Reading a nanobody interface on a CBS domain protein, step by step

Target sequence, a CBS domain-containing protein from Chloroflexota (possibly one domain of it): MEVLMNYHLTAQEIMQTEIASISGNASVREAVLAMRYNGTRSLLVFLSDDTKTYGIISYTDVVHKVLAEGKDASQVLVRSIATIPAHTILADTTIQYIAQVFREHNIGHAPVLDEKHRVIGVVSMTDLITEGISEPE
Starting binder sequence, a nanobody of 118 residues: EVQLQASGGGLVQPGGSLRLSCAASGIDLSFYALSWYRQAPGKQREVVATISADGTTDYQDSVEGRFTISRDMAKNTVYLQMNSLKPEDTAVYFCNAENIFKYGENYWGQGTQVTVSS

Computed backbone of the complex, before any changes:
């Protein structure tokens, strides 16, 4: 079976619109449980005293900054390991360019912004692969 | 109705101690992170100490070892024990309760003044 390369697709077309989030004041343990409950590998991180700044926490952050360091997830707050501010993607950014951003910043998830700079979804490496590489009929 | 009532502020000499209390009503603390913030005149409000919904604590570097955040789940109250107070701790202190899963669902108590002066 041959595959199609769908480089023309944009962040808005492939992103997840059901956005799961967590406070930067939650523990990493609470974040991991929330990711499992929501079936996601990242969470948008909000800060109680800065409504204009968003972060993101992912499995990669937990693996690198908690597990690899031998830390206890119930002794670390989300804000101490999340990427704040998150690296963002504009809605009309194509798959190739999204992948370049992910490589450049060593990330696997990014909030997607509309032209008014509102978060409208989250795009992941899974979305890039699933939507970017498909089988014909 | 959710209400946070902060108390325990006052005037104290350097080296002294105070215990702030924040009584919460109308929420179940098991879903909320609780924090103490402070704001000195002309400065931005800053977080001092946080206790997450599962009991994990974190402190601003300048107060670590001197301040202790704790909570009593039966009384629905969060505390800030402040020891070895310094003039730079002078500020209005606020408690905050934030739902850890819902952006924008957070509550602020009224401030309580802490003044450290000889």
């Amino acid at each position: 079976m041959e595959v199609l390369m769908n480089y023309h697709l944009t962040a808005q077309e492939i992103m997840q619109t059901e956005i799961a989030s967590i406070s930067g004041n939650a523990s990493v343990r609470e974040a991991v449980l929330a990711m499992r409950y929501n079936g996601t590998r990242s969470l948008l991180v909000f800060l109680s005293d800065d409504t204009k700044t968003y972060g993101i926490i992912s499995y990669t952050d937990v693996v690198h900054k908690v597990l690899a360091e031998g830390k206890d997830a119930s002794q670390v707050l989300v804000r101490s390991i999340a990427t704040i501010p998150a690296h963002t993607i504009l809605a009309d950014t194509t798959i190739q360019y999204i992948a370049q951003v992910f490589r450049e910043h060593n990330i696997g998830h990014a909030p997607v912004l509309d032209e008014k700079h509102r978060v409208i979804g989250v795009v992941s490496m899974t979305d890039l692969i699933t939507e970017g590489i498909s089988e014909p009929e | 109705e959710v209400q946070l009532q902060a108390s325990g502020g006052g005037l104290v000499q350097p080296g002294g101690s105070l215990r702030l209390s924040c009584a919460a009503s109308g929420i179940d603390l098991s879903f909320y992170a609780l924090s103490w913030y402070r704001q000195a005149p002309g400065k931005q409000r800053e977080v001092v100490a946080t206790i997450s919904a599962d009991g994990t604590t974190d402190y601003q570097d300048s107060v670590e070892g001197r301040f202790t955040i704790s909570r009593d789940m039966a009384k629905n109250t969060v505390y800030l024990q402040m020891n070895s107070l310094k003039p730079e701790d002078t500020a209005v202190y606020f408690c905050n309760a934030e739902n850890i899963f819902k952006y924008g669902e957070n509550y602020w108590g009224q401030g309580t003044q802490v003044t450290v002066s000889s």

Residues are numbered sequentially along each chain, not by an antibody scheme. The structures here are computed, and every effect reported rests on a model's estimate of the interface, not on a measurement.

The site on the target combines a short strand (Ser21 to Ser23), the loop after it (Asn25 to Ser27), the start of a helix (Arg29 and Glu30), and two further patches: Phe46 with the loop at Ser48 to Thr51, and the loop from Ser74 to Leu77. It is mostly small and polar, with greasy spots at Ile22, Ala26, Phe46 and Leu77 and a positive charge at Arg29.

The starting nanobody meets it mainly through CDR2 and CDR3. In CDR2, Asp54 forms a salt bridge with target Arg29. In CDR3, Glu98 hydrogen-bonds to Ser23 and Asn25, while Ile100 pairs backbone to backbone with Ser23. Each step below mutates the parent, meaning the best design so far.

1. What happens with T50K/N99A? In CDR2, the parent's Thr50 rests against target Asn25 and Leu77. In CDR3, Asn99 only grazes Ser23 and Phe46. Prediction: a large loss, so the parent stays. The model no longer settles on a dependable placement, and new contacts cannot be read. A long, charged lysine is probably a poor replacement for a compact threonine beside Leu77, though the pair leaves each mutation's share unknown.

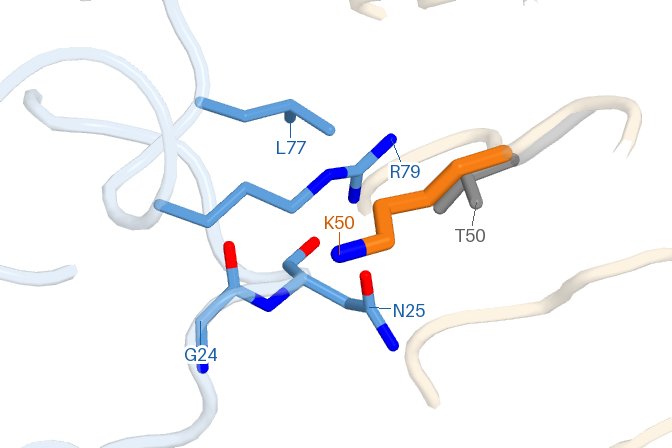
T50K laid onto the earlier design's pose, with target Gly24, Asn25, Leu77 and Arg79; the old side chain is gray, the new one orange and the target's residues blue. Here and below, any dashes link polar atoms that lie close in one sampled model; the description keeps to bonds found in a majority of the models.

2. What does D54A/F101K do? The parent's Asp54, in CDR2, hydrogen-bonds to target Ser27, forms a salt bridge with Arg29, and makes a backbone hydrogen bond to Glu30, whose like charge is close by. Phe101, in CDR3, lies against Ile22. Prediction: the double mutant is expected to be a much weaker binder, and the parent is kept. Its pose is too uncertain to show contacts. Alanine cannot offer a charge to Arg29, and lysine is a poor match for greasy Ile22; either could contribute.

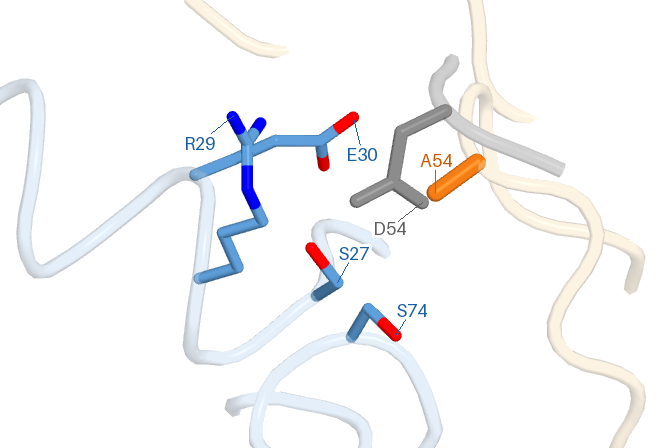
D54A, with target Ser27, Arg29, Glu30 and Ser74.

3. Can the interface take S52H/I100S? Ser52, in CDR2, touches target Ala26. Ile100, in CDR3, pairs with the backbone of Ser23 and also contacts Ser23, Ala26 and Glu30 through packing. Prediction: strongly harmful, so nothing is carried forward. No reliable arrangement emerges for the new residues. One likely factor is that serine gives up most of isoleucine's greasy surface, but the histidine came with it and may matter as much.

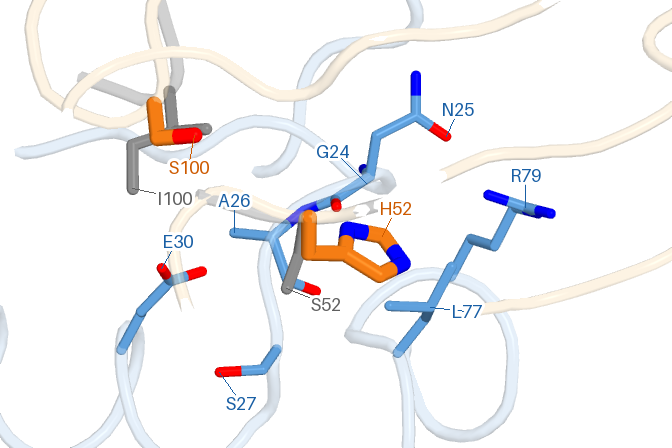
I100S and S52H laid onto the earlier design's pose, with target residues including Asn25, Ala26, Ser27 and Glu30.

4. How does D54L/K102N fare? Asp54 has the contacts described in step 2: Ser27, Arg29 and Glu30. Lys102, in CDR3, comes only marginally near target Phe46. Prediction: a large loss; the parent remains in place. The computed complex becomes too unsure for its contacts to be trusted. Leucine is similar in size to aspartate but uncharged, so losing the attraction to Arg29 is a plausible cause, with the caveat that two residues changed.

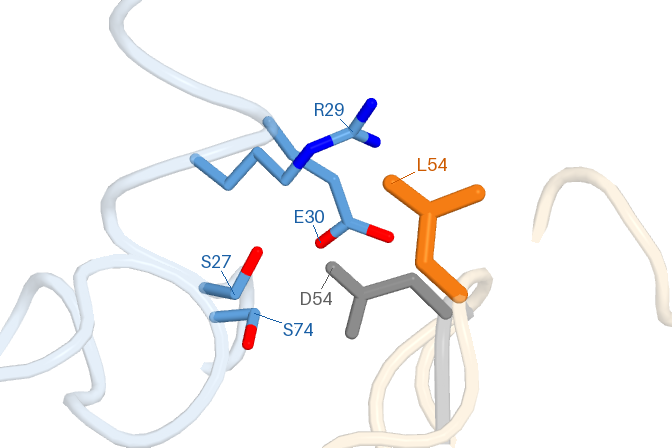
D54L, with target Ser27, Arg29, Glu30 and Ser74.

5. Is S52G, a single mutation, tolerated? The parent's Ser52 makes one modest contact, with target Ala26. Prediction: much weaker binding is expected, and the parent stays. The model loses its firm placement of the nanobody. Here the effect belongs to position 52 alone, yet one small lost contact hardly accounts for its size. Glycine's extra backbone flexibility may play a part.

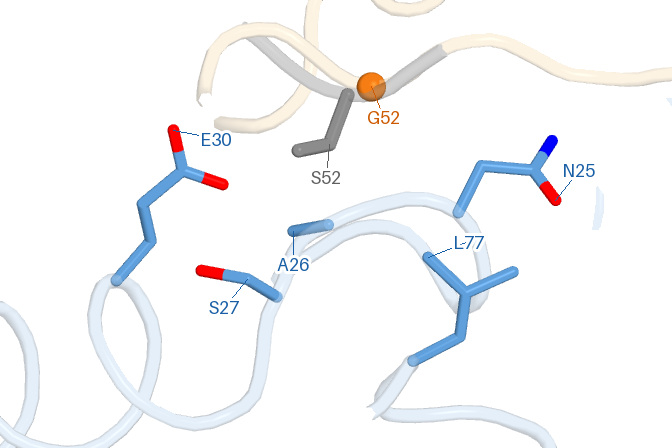
S52G, with target Asn25, Ala26, Ser27, Glu30 and Leu77.

6. What follows from D54W/Y103F? Asp54 still holds its charged and hydrogen-bonded place by Ser27, Arg29 and Glu30. Tyr103, in CDR3, lies against target Phe46, and its side chain hydrogen-bonds to the backbone of Thr51. Prediction: this pair is far worse for modelled binding, so it is dropped. No trustworthy contacts can be listed. Tryptophan is bulky and uncharged, while phenylalanine lacks the hydroxyl of tyrosine; the step does not say which matters more.

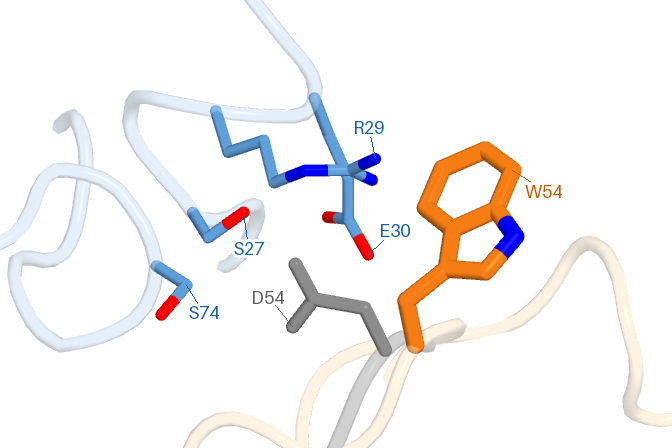
D54W, with target Ser27, Arg29, Glu30 and Ser74.

7. Does D54Y do any better, tested by itself? The residue being replaced is the same Asp54, bound to Ser27, Arg29 and Glu30. Prediction: severely harmful, and the parent is unchanged. Again the pose is not dependable. With no second mutation to share the blame, the loss can be assigned to position 54. Tyrosine can form hydrogen bonds but carries no negative charge to answer Arg29, which is the likely problem.

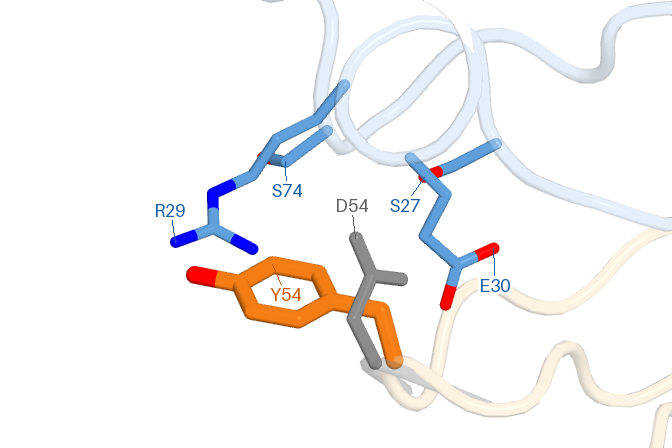
D54Y, with target Ser27, Arg29, Glu30 and Ser74.

8. What if Thr56 is trimmed, as T56A? In CDR2, Thr56 contacts target Ser27, Ser74, Gln75 and Leu77, and its side chain hydrogen-bonds to the backbone of Ser74. Prediction: helpful, a clear gain, and T56A becomes the parent. Ala56 itself keeps only the contact with Gln75. Elsewhere, Asp54 gains packing against Ser27 and Ser74, and Glu98 gains a hydrogen bond to Ser48. A smaller side chain may leave room for these better contacts nearby.

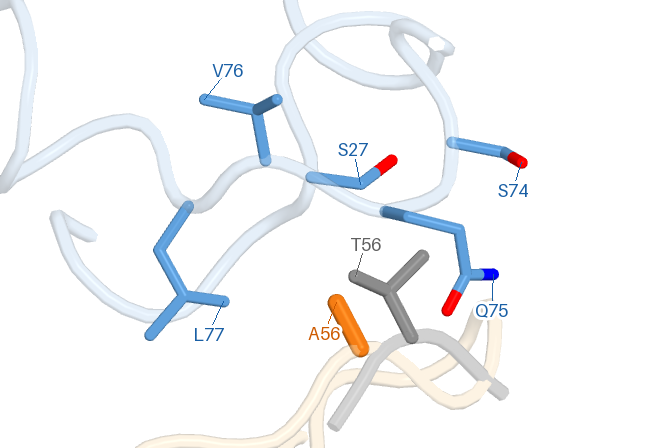
T56A, with target Ser27, Ser74, Gln75, Val76 and Leu77.

9. Where does I100L/F101Y lead? Ile100 pairs with the Ser23 backbone and packs against Ser23, Ala26 and Glu30. In the current parent, Phe101 contacts target Ile22 and Ala34. Prediction: a stronger binder is expected, by a clear margin, and both mutations are carried forward. Leu100 keeps the backbone pairing and Ala26 but loses its packing on Ser23 and Glu30; Tyr101 keeps both of its contacts. Ala56 now reaches Leu77, while Tyr37 loses Asp49. Both swaps preserve the general character of the side chain, but these contacts do not clearly explain the gain or divide it between the two.

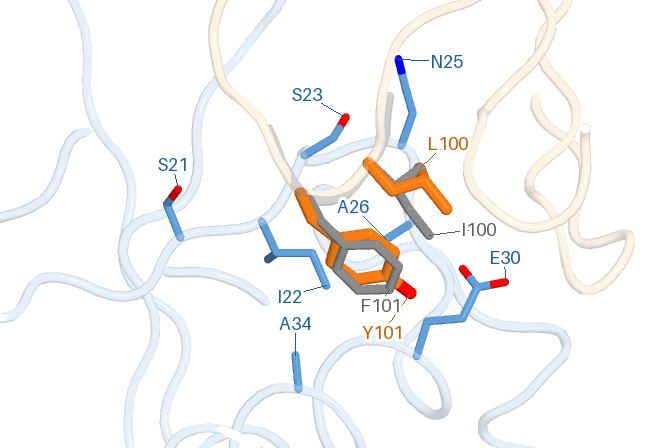
I100L and F101Y, with target residues including Ile22, Ser23, Ala26 and Ala34.

10. Would A56Q/L100F be accepted? The parent's Ala56 touches target Gln75 and Leu77. Leu100 pairs with the Ser23 backbone and lies on Ala26. Prediction: a large loss, and the parent holds. The placement becomes unreliable, so no new contacts are given. Both replacements are larger than what they replace, and crowding is a reasonable guess, at one position or both.

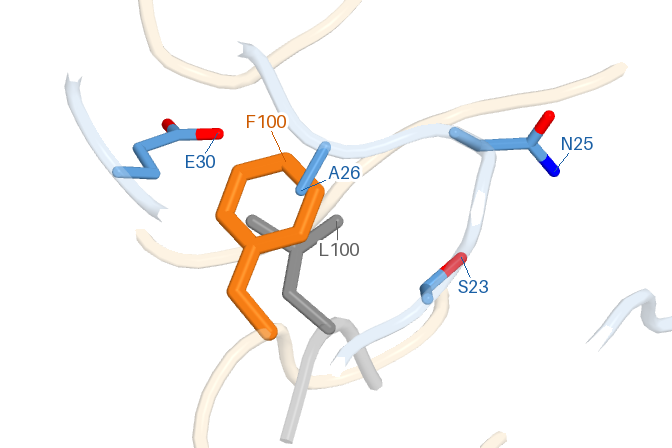
L100F, with target Ser23, Asn25, Ala26 and Glu30.

11. How does D54P compare, again as a single mutation? In this parent, Asp54 packs on target Ser27, Glu30 and Ser74, besides its hydrogen bond to Ser27, salt bridge with Arg29 and backbone hydrogen bond to Glu30. Prediction: much weaker binding, so the mutation is set aside. This time the contacts can be read. Pro54 still packs on Ser27, Glu30 and Ser74, but the salt bridge and both hydrogen bonds are gone. Touching the same residues is apparently not enough without the charge and polar bonds.

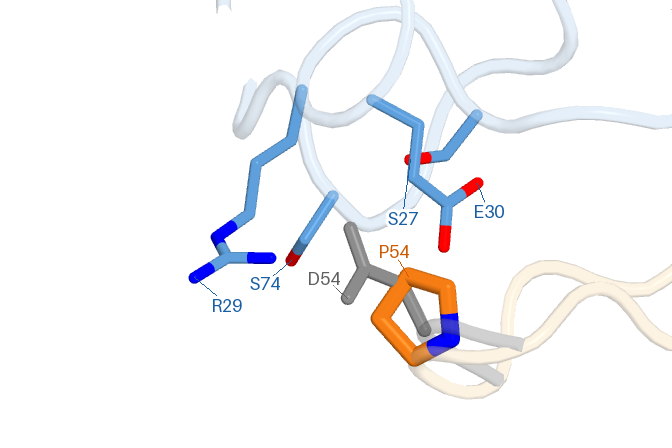
D54P, with target Ser27, Arg29, Glu30 and Ser74.

12. And D54G/L100H? Asp54 has the full set of contacts just described, and Leu100 has its backbone pairing with Ser23 and its packing on Ala26. Prediction: the pair is strongly harmful, leaving the parent as it was. No firm pose is available to inspect. Glycine removes the charged side chain facing Arg29, which is probably costly; histidine, more polar than leucine, may add to the loss.

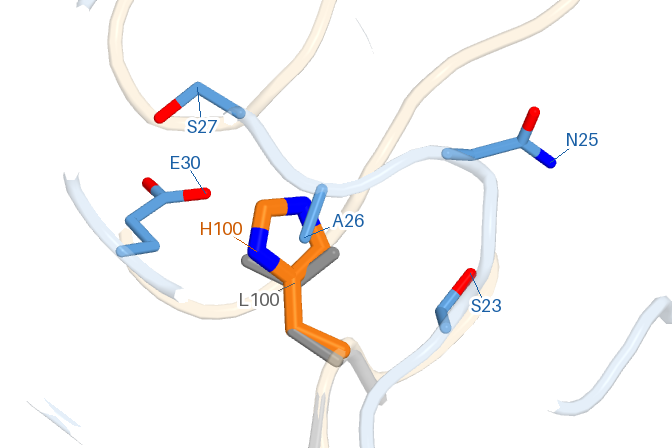
L100H, with target Ser23, Asn25, Ala26, Ser27 and Glu30.

13. What does Y103E/N106Q change? In the current parent, Tyr103 packs on target Phe46 and no longer shows its bond to Thr51. Asn106, also in CDR3, makes only slight contact with Ser48. Prediction: a clear gain, and the pair joins the parent. Glu103 stays against Phe46, and adds both packing and a hydrogen bond to Tyr54. Gln106 remains at the margin of Ser48. The new polar bond at 103 is the likeliest source of the improvement, although the two mutations were not separated.

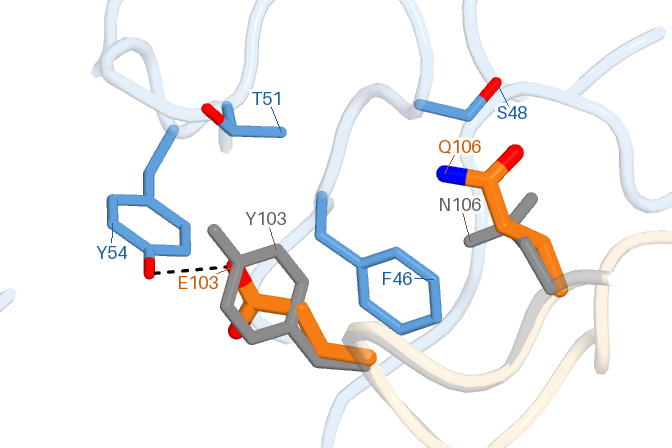
Y103E and N106Q, with target Phe46, Ser48, Thr51 and Tyr54.

14. Is S52V/L100M an improvement? Ser52 touches target Ala26; Leu100 pairs with the Ser23 backbone and packs on Ala26. Prediction: a weaker binder, by a plain but not extreme margin, so the parent stays. Val52 moves its contacts to Asn25 and Leu77. Met100 keeps the pairing and Ala26, and adds Glu30. Ala56 loses Leu77. Gains and losses look nearly balanced, so the contacts do not explain the drop.

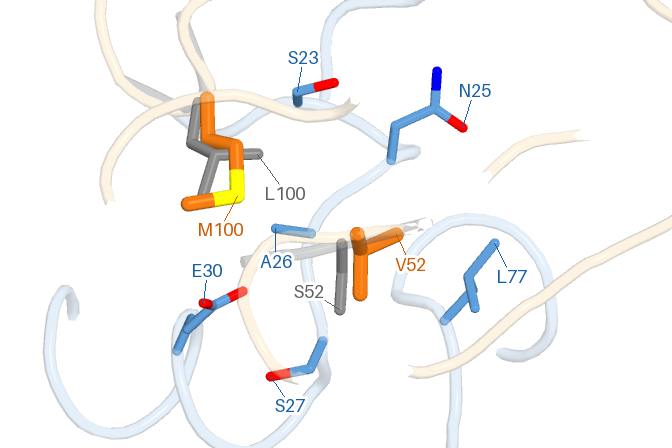
L100M and S52V, with target residues including Asn25, Ala26, Glu30 and Leu77.

15. Does K102V matter? Lys102 sits at the edge of the interface, with a faint contact to target Phe46. Prediction: harmless, with no clear change, and the parent is retained. Val102 has the same faint contact. A residue that contributes so little can probably lose its charge at little cost.

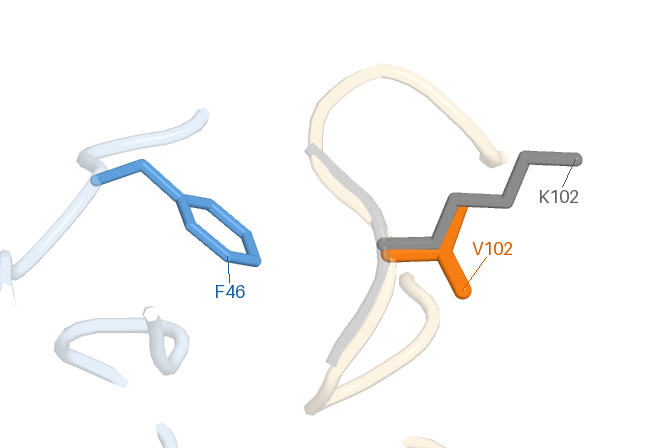
K102V, with target Phe46.

16. What if a second mutation joins it, as A53G/K102V? Ala53, in CDR2, only skims target Glu30, and Lys102 is still marginal to Phe46. Prediction: about level with the parent, which therefore stays. Gly53 now makes a backbone hydrogen bond to Glu30, while Val102 is as marginal as before. The added bond brings no visible benefit, and the contacts do not say why.

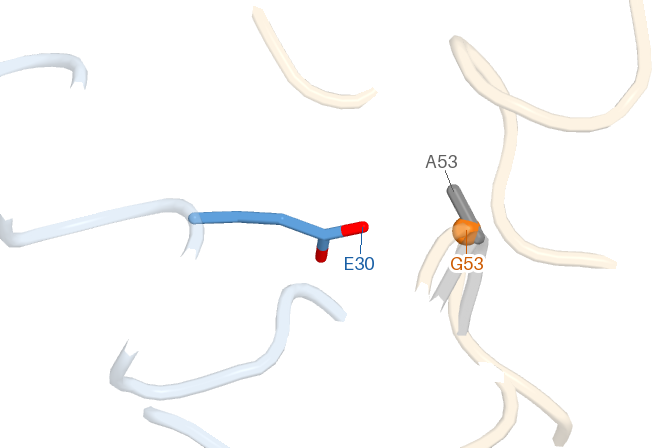
A53G, with target Glu30.

17. Can L29F help from CDR1? Leu29 has no steady contact with the target. Prediction: neutral, and the parent is kept. Phe29 has no steady contact either, so a small effect is unsurprising.

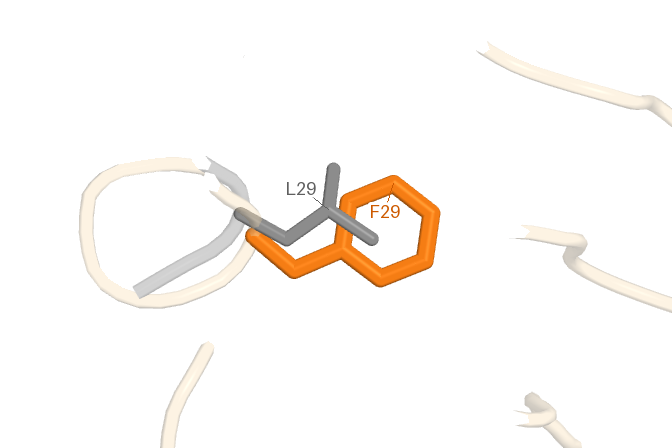
L29F, with no target residue close enough to be drawn.

18. Finally, what of D28T/A53G? Asp28, in CDR1, has no steady target contact, and Ala53 only skims Glu30. Prediction: no meaningful difference, so the parent stands. Thr28 also stays clear of the target. Gly53 again makes its backbone hydrogen bond to Glu30, but Ala56 loses Leu77. These small changes may simply offset each other.

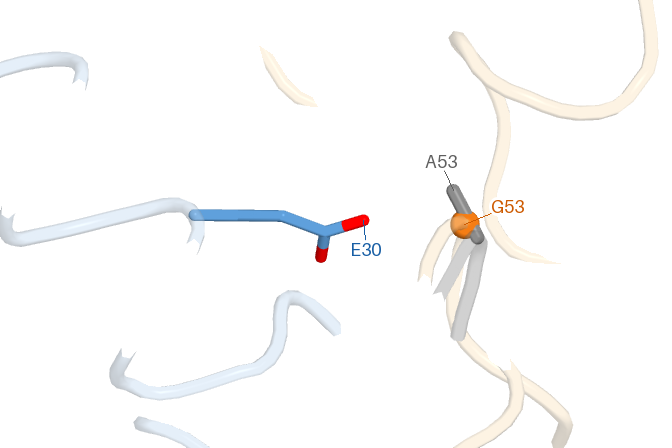
A53G, with target Glu30.

The best design overall is the parent left by step 13, carrying T56A, I100L, F101Y, Y103E and N106Q. It is predicted to be a far stronger binder than the starting nanobody, with a confidently modelled interface.

Final binder sequence: EVQLQASGGGLVQPGGSLRLSCAASGIDLSFYALSWYRQAPGKQREVVATISADGATDYQDSVEGRFTISRDMAKNTVYLQMNSLKPEDTAVYFCNAENLYKEGEQYWGQGTQVTVSS

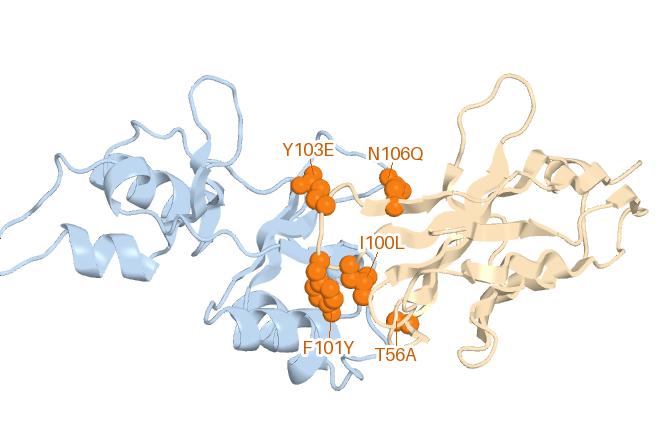
The whole final complex, with the target pale blue, the binder pale orange, and the side chains that differ from the start as orange spheres.

What this target wants from a binder

The predictions favor a negative charge at binder position 54, facing target Arg29 and bonded to Ser27. Alanine, leucine, tryptophan, tyrosine, proline and glycine all come with large losses there, and tyrosine and proline do so alone. Keep aspartate.

At position 100, they favor a medium-sized greasy residue that pairs with the Ser23 backbone and covers Ala26. Leucine serves well. Serine, phenylalanine and histidine appear only in pairs that fail badly, and methionine in one that is moderately worse, so the case against each is suggestive.

Position 52 is best left as serine. Glycine alone is severely harmful, while histidine and valine were tested only in losing pairs. At position 56, small is better: alanine improves on threonine, and glutamine fails in company with L100F.

At position 101, an aromatic residue suits Ile22. Lysine failed there, but alongside the loss of Asp54. At position 103, glutamate can bond to Tyr54 while resting on Phe46, though its benefit was seen only together with N106Q. Glu98 was never varied; its hydrogen bonds to Ser23, Asn25 and Ser48 are a reason to keep it.

Avoid lysine at position 50 as a precaution, since its one trial was a failing pair. Positions 28, 29, 53 and 102 look tolerant of the few changes tried, so they offer freedom more than predicted strength.